Designing a minibinder against a transposase family protein

The binder covered a lysine-rich stretch of strands, the loops beside them and part of a helix on a transposase family protein from an Acholeplasmataceae bacterium.

Target sequence: MEELVRKLFGGTAYLAHWFEREELVLELESVQKEAECPHCKQKSSRVHSRYKRKFADLPIKGHPTRVILHCRKFFCDNPSCNHKAFTESFDFIKPMESKTERLISEVLKVSGNNSSRKAKAILEEEGIKISKATICNLKNKNC

Starting binder, a helical design of 91 residues: GYLISGIMDAAYYYPKPSDDLKNLAKEAKKAYGDEKKYQEAILKFQKAFLKAYGQEDKIEELEEEVEEESEAELKEYYQQMYDHLEDFINQ

A model of the two together, with the target as the first chain:
């Protein structure tokens, strides 16, 4: 489990996993030593506060996967930067997204060969709960 | 609650919010202390945020998450958002 987490969720460490009904819950923590301010691009290692974020990842054997990630907010110590703090970033999940990059890629792969209605049905059989509207919106943004 | 939590991060990656967006964040901050009014103001802010940054297509997903999420989890996420509002207003 720990090696798999390091490969799939770079900059994180495994804390725990369990099942809630049929859903796999995977709990991770950030272990990044520093983060880059998105405004001035200077790095900081000075942690301001902690919070948690949830998102979906690809199912395992048909079980939907929910990730709980313990993230940090860092101080920006650059006196030339107007911003005093920022949240750290990760390669596997973009800001504002509810789904990992690899889950989005699977949705787009299935929807590229099917109507959004048919893609929804196929994805649900794989353990991916997603609305037809979301599939359509992902297709339009990635055309 | 997936999209609800993701919007907190996005507020740090989209610089130079409009005065309208800052005003919505200020209105949400003012509503803190009245749980119903605060949650309404935060949802209004999050929808405006999505629209302002080209993610209007996510508004329907956000509304579904809010309706499906338990009262306890909504309270937790909106409390986390409060801790970020001051930073958003001051950028």
């Amino acid at each position: 489990m720990e090696e798999l987490v390091r490969k799939l969720f770079g900059g994180t460490a495994y804390l725990a996993h369990w099942f809630e009904r049929e859903e796999l819950v995977l709990e991770l923590e950030s272990v990044q030593k520093e983060a880059e301010c998105p405004h001035c691009k200077q790095k900081s290692s000075r942690v301001h506060s902690r919070y948690k974020r949830k998102f979906a990842d690809l199912p395992i054997k048909g079980h939907p996967t929910r990730v709980i990630l313990h993230c940090r907010k860092f101080f920006c110590d650059n006196p030339s930067c107007n911003h005093k703090a920022f949240t750290e970033s990760f390669d596997f999940i973009k800001p504002m997204e509810s789904k990992t990059e690899r889950l989005i890629s699977e949705v787009l792969k299935v929807s590229g060969n099917n109507s959004s209605r048919k893609a929804k049905a196929i994805l649900e059989e794989e353990g991916i709960k997603i609305s037809k509207a979301t599939i359509c919106n992902l297709k339009n943004k990635n055309c | 609650g997936y999209l609800i939590s993701g919007i907190m991060d996005a507020a740090y990656y989209y610089p130079k919010p409009s005065d309208d967006l800052k005003n919505l964040a200020k209105e949400a901050k003012k509503a803190y202390g009245d749980e119903k009014k605060y949650q309404e103001a935060i949802l209004k802010f999050q929808k405006a945020f999505l629209k302002a940054y080209g993610q209007e297509d996510k508004i329907e997903e956000l509304e579904e998450e809010v309706e499906e999420e338990s009262e306890a989890e909504l309270k937790e996420y909106y409390q986390q958002m409060y801790d970020h509002l001051e930073d958003f207003i001051n950028q």

All structures and binding effects described here were predicted computationally, and none is an experimental finding. Each candidate was made from, and compared with, the current lead, initially the starting binder.

With methionine in place of Gln80, in the binder's fifth helix, the predicted interaction was essentially undisturbed. A hydrogen bond to the backbone of target Lys52 gave way to packing against that residue, apparently an even trade. The mutation was not kept.

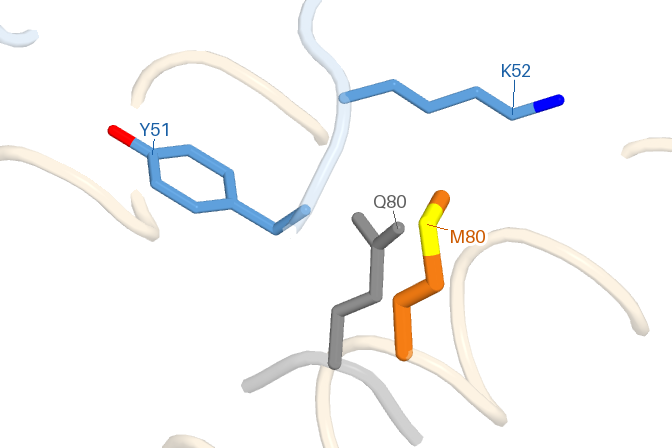
Methionine in place of Gln80 near target Tyr51 and Lys52, with the old side chain gray, the new one orange and target residues blue. Throughout, dashed lines are the polar contacts of just the one model drawn; some don't hold up in repeat predictions, and the text doesn't count them.

Binding was evaluated for phenylalanine in place of Tyr12, arginine in place of Glu76 and lysine in place of Gln80, which together hurt predicted binding badly. No reliable complex emerged. Tyr12, in the first helix, had hydrogen-bonded to target Lys73, and Glu76 had formed a salt bridge with target Lys52. Removing the hydroxyl and putting two positive charges near that second lysine may both have mattered.

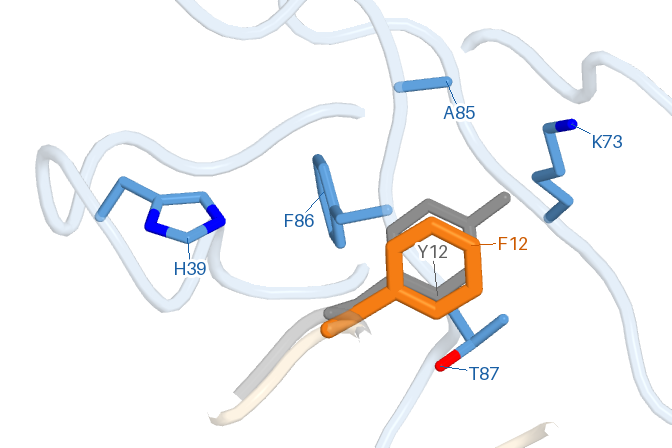
Phenylalanine in place of Tyr12, overlaid on the earlier pose, near target His39, Lys73 and Phe86.

For methionine in place of Tyr14 and serine in place of Lys58, predicted affinity was compromised. Tyr14, in a loop, had rested against target Met96, while Lys58, in the fourth helix, had paired with target Glu97. Neither replacement held a steady contact, and new packing on Met96 from elsewhere apparently did not compensate.

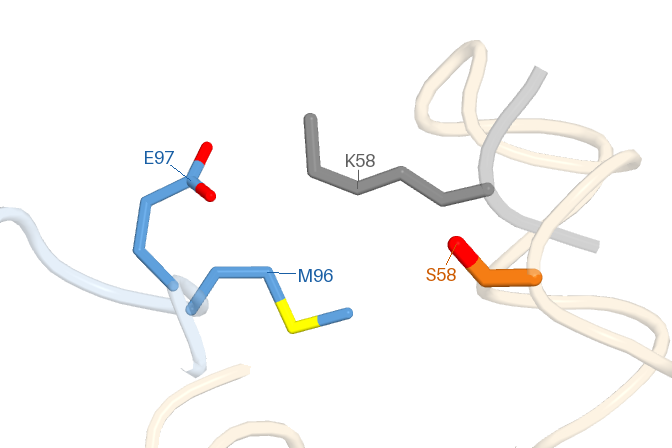
Serine in place of Lys58 near target Met96 and Glu97.

Given histidine in place of Asp9 and proline in place of Ala10, the binder was expected to bind about equally well. Histidine kept packing against target Tyr51 but lost the hydrogen bond to it and the salt bridge to Arg53. Proline exchanged packing on target Pro95 and Met96 for a backbone hydrogen bond to Thr87. The contacts did not explain this tolerance, and the current lead stayed.

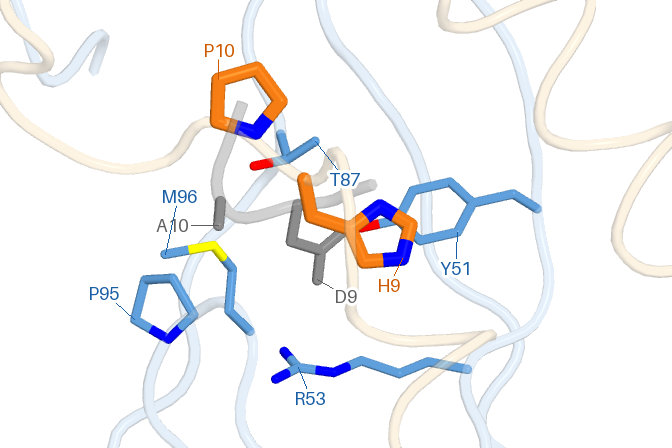
Histidine in place of Asp9 and proline in place of Ala10 near target Tyr51, Arg53 and Thr87.

Due to isoleucine in place of Tyr2 and glutamine in place of Glu76, the modelled interaction was undermined. The tyrosine had lain against target Lys54, Phe55, Ala56, Arg66 and Ser98, a patch the shorter isoleucine did not hold. Neutral glutamine only grazed target Lys52. Either loss could have been responsible.

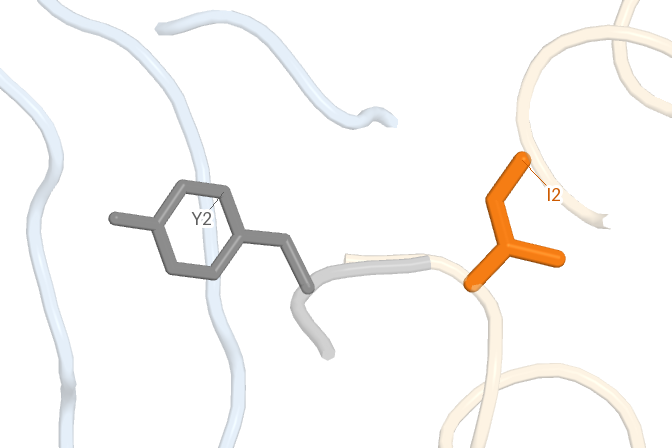
Isoleucine in place of Tyr2, with the old binder overlaid on the new pose.

The next candidate carried tyrosine in place of Glu35 and glycine in place of Tyr77, which helped predicted binding. Position 35, in the third helix, had no steady target contact before or after, and glycine gave up a hydrogen bond and packing with target Lys54. Neither change explained the gain directly, although binder Lys16 newly reached target Asn82 and His83. This became the current lead.

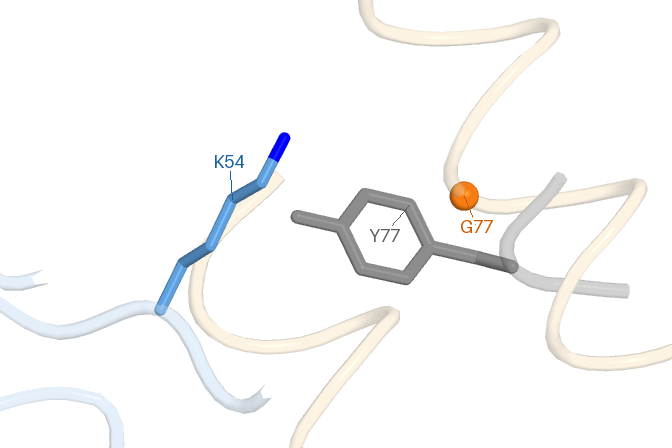
Glycine in place of Tyr77 near target Lys54.

For phenylalanine in place of His84, in the fifth helix, computed affinity was about unaltered. The hydrogen bond and packing with target Lys73 disappeared, perhaps offset by first-helix contacts gained at target Pro95 and Met96. The mutation was set aside.

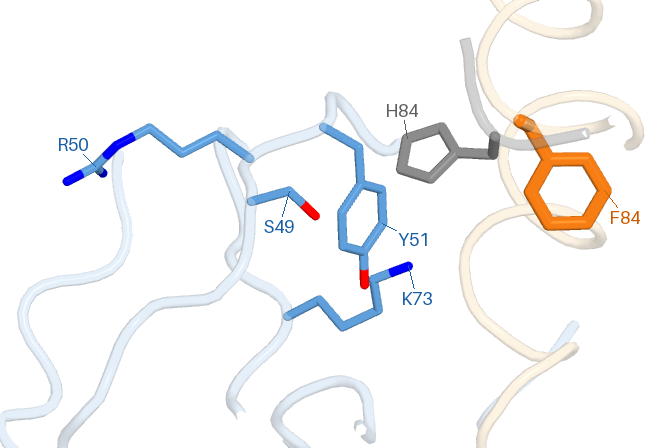
Phenylalanine in place of His84 near target Tyr51 and Lys73.

With alanine in place of Ser5, arginine in place of Tyr12 and arginine in place of Glu68, the binder was predicted to bind worse. Alanine lacked the hydroxyl that had bonded to the backbone of target Lys54, and Arg68 lost a salt bridge to target Lys129. Arg12 found hydrogen bonds to target Thr87 and Glu88 but left Lys73. New hydrogen bonds thus did not guarantee a net gain.

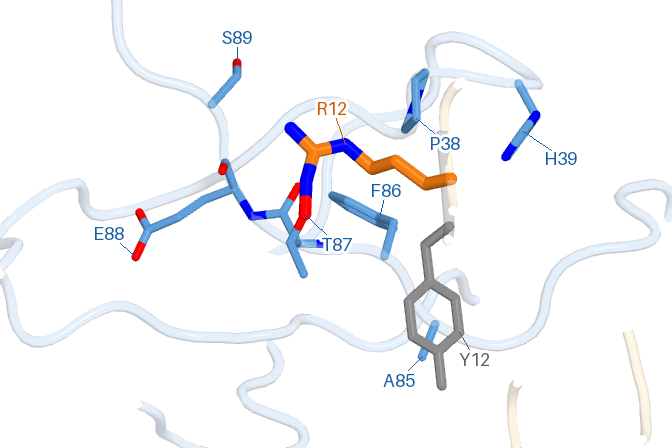
Arginine in place of Tyr12 near target His39, Thr87 and Glu88.

Due to glutamine in place of Tyr2, asparagine in place of Tyr12 and phenylalanine in place of Gln80, the predicted interaction was severely undermined, and the binder could not be placed reliably. Both tyrosines had combined broad packing with hydrogen bonds, Tyr2 now reaching target Glu23. Smaller amides probably could not cover the same surfaces, though the third mutation may also have contributed.

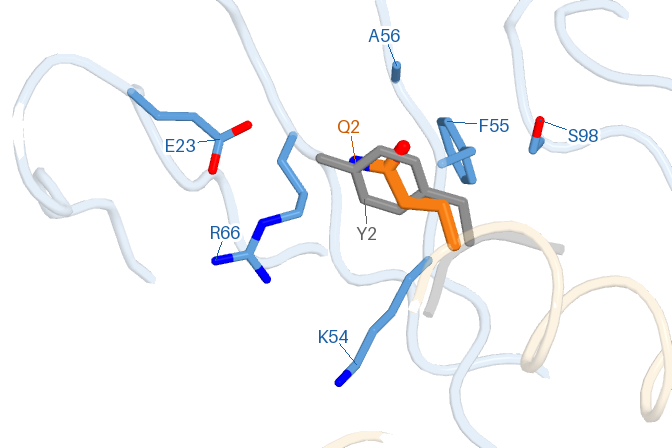
Glutamine in place of Tyr2 near target Glu23, Phe55 and Arg66.

Binding was evaluated for isoleucine in place of Glu60, glutamine in place of Glu61 and asparagine in place of Asp87, which greatly hurt modelled binding. Position 60 remained marginal. Gln61 kept a hydrogen bond to target Ser98 but lost the salt bridge to Lys99, and Asn87 lost the one to target Lys73. Removing three acids probably weakened attraction to this basic surface.

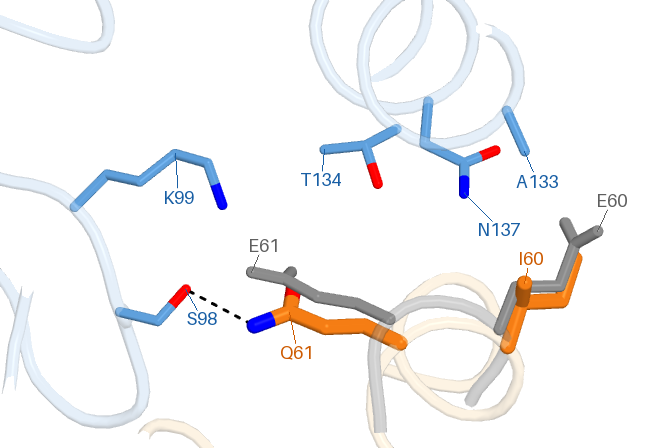
Glutamine in place of Glu61 and isoleucine in place of Glu60 near target Ser98, Lys99 and Ala133.

For tryptophan in place of Tyr2, lysine in place of Glu64 and asparagine in place of Glu76, predicted affinity was heavily compromised, with no dependable bound structure. Glu64 had hydrogen-bonded to target Ser131, and Glu76 had bridged target Lys52 and Lys54. Lost negative charge and a bulkier ring at position 2 were both plausible causes.

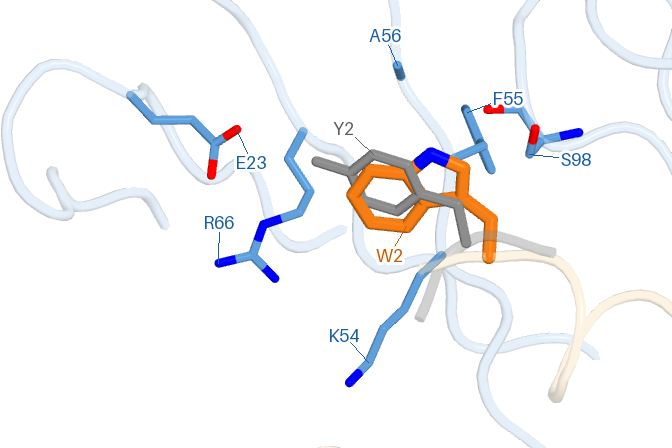
Tryptophan in place of Tyr2 near target Glu23, Lys54 and Phe55.

Given asparagine in place of Tyr12 and leucine in place of Asp57, the binder was expected to bind far worse, and its placement became uncertain. Asp57, in the fourth helix, had met the target helix at Asn137 and Lys141. Leucine could not supply its salt bridge to that lysine, and asparagine lacked the ring that had lain against target Lys73, Ala85 and Phe86.

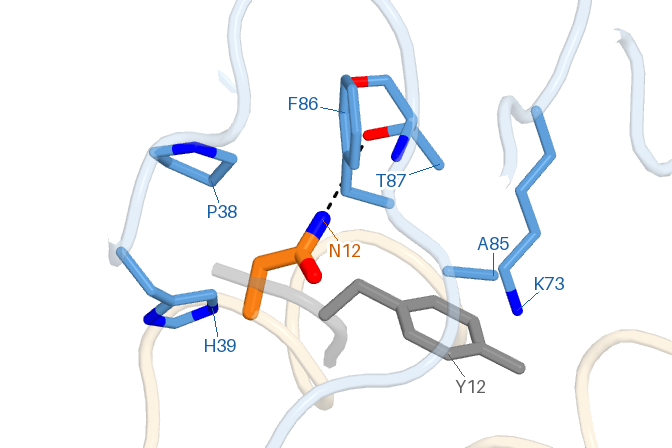
Asparagine in place of Tyr12 near target Lys73, Ala85 and Phe86.

Due to alanine in place of Gly6, methionine in place of Gln80 and phenylalanine in place of His84, the predicted interaction was reinforced. Binder Ala6 and Ile7 now packed against target Met96, while Met80 and Phe84 made no steady contact. Those last two mutations had each been neutral alone, which suggested a role for alanine, with its added methyl group and preference for helices, but it was never tested separately. All three entered the current lead.

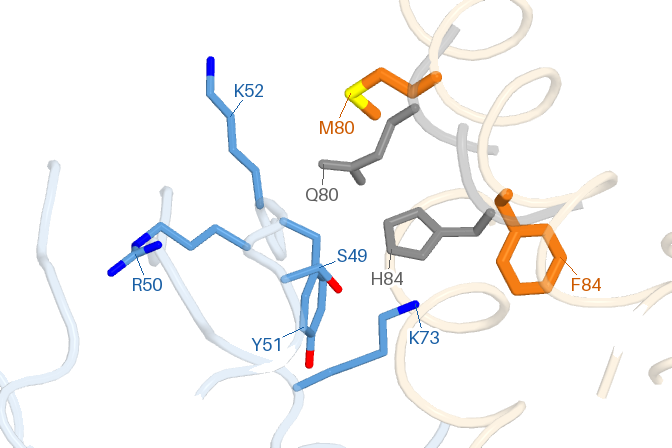
Phenylalanine in place of His84 and methionine in place of Gln80 near target Tyr51, Lys52 and Lys73.

Another candidate carried glycine in place of Lys16 and tyrosine in place of Asp57, which sharply hurt predicted binding and left no trustworthy complex. From a loop, Lys16 had bonded to the backbone of target Asn82 and touched His83. Losing this side chain along with the salt bridge to target Lys141 may have loosened two separate attachments.

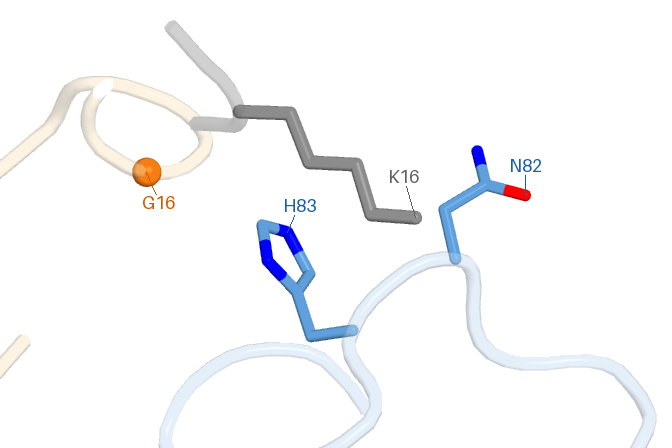
Glycine in place of Lys16 near target Asn82 and His83.

For aspartate in place of Ser5, glutamine in place of Lys16 and glutamate in place of Lys58, computed affinity was severely compromised. No clear binding arrangement emerged. Lys58 had paired with target Glu97, so reversing its charge may have caused repulsion, while the other mutations altered side chains that had bonded to the target backbone. Extra negative charge was no general remedy.

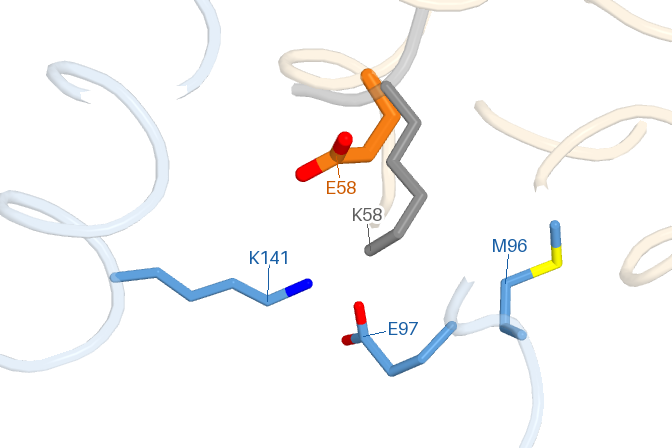
Glutamate in place of Lys58, overlaid on the earlier pose, near target Met96, Glu97 and Lys141.

With glutamate in place of Ser5, tryptophan in place of Ala6 and histidine in place of Tyr12, the binder was predicted to bind far worse and had no well-defined position. The small residues at 5 and 6 had sat against target Arg53 and Met96, so larger ones may have crowded the interface. Histidine may also have covered less of the tyrosine's site.

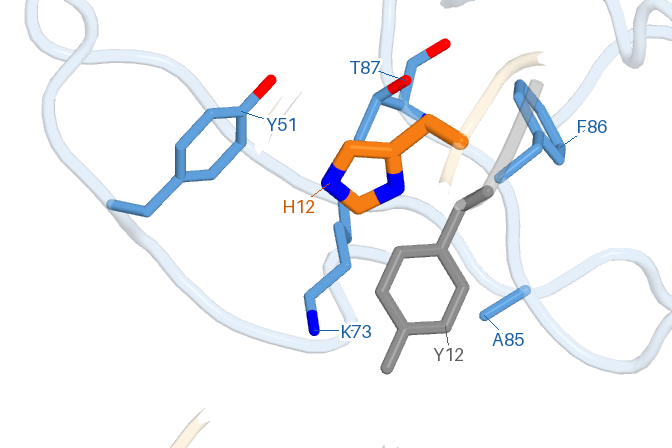
Histidine in place of Tyr12, overlaid on the earlier pose, near target Lys73, Phe86 and Thr87.

Due to phenylalanine in place of Gly77, the modelled interaction was reinforced. The ring restored packing against target Lys54, whose long hydrocarbon stem suits an aromatic partner, and replacing glycine may also have steadied the fifth helix. Here the gain belonged to a single mutation, which was kept.

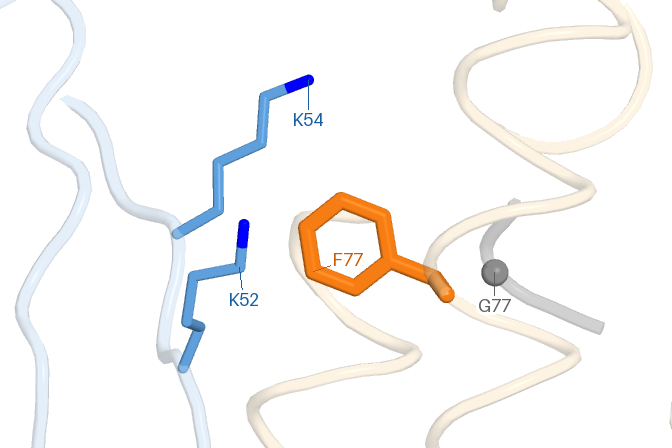
Phenylalanine in place of Gly77 near target Lys52 and Lys54.

That candidate was the best overall, predicted to bind far better than the starting binder. Its new residues were Ala6, Tyr35, Phe77, Met80 and Phe84.

Final binder: GYLISAIMDAAYYYPKPSDDLKNLAKEAKKAYGDYKKYQEAILKFQKAFLKAYGQEDKIEELEEEVEEESEAELKEFYQMMYDFLEDFINQ

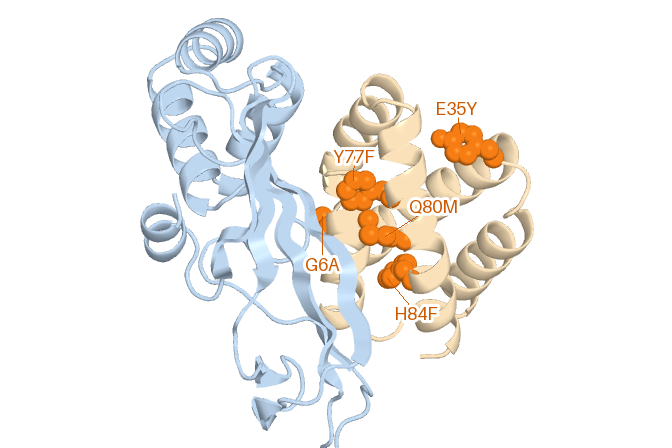
The final complex, with the target pale blue, the binder pale orange and side chains that differ from the start as orange spheres.

The predictions favored a binder whose first helix carried tyrosines at 2 and 12, with small residues at 5 and 6 between them. Every candidate that replaced either tyrosine fared worse, though always with other mutations present. Nonpolar packing from binder Ala6, Ile7, Ala10, Tyr14 and Leu50 surrounded target Met96, and phenylalanine was preferred to glycine at 77.

Around this core, the predictions favored matched charges, with binder acids at 57, 61, 76 and 87 facing target lysines and binder Lys58 facing target Glu97. They also favored keeping binder Lys16 against the target loop. Binder positions 9, 10, 80 and 84 tolerated some change. The changes to avoid, judging from combined mutations, were replacing the two tyrosines, putting bulk at 5 and 6, and neutralizing or reversing those paired charges.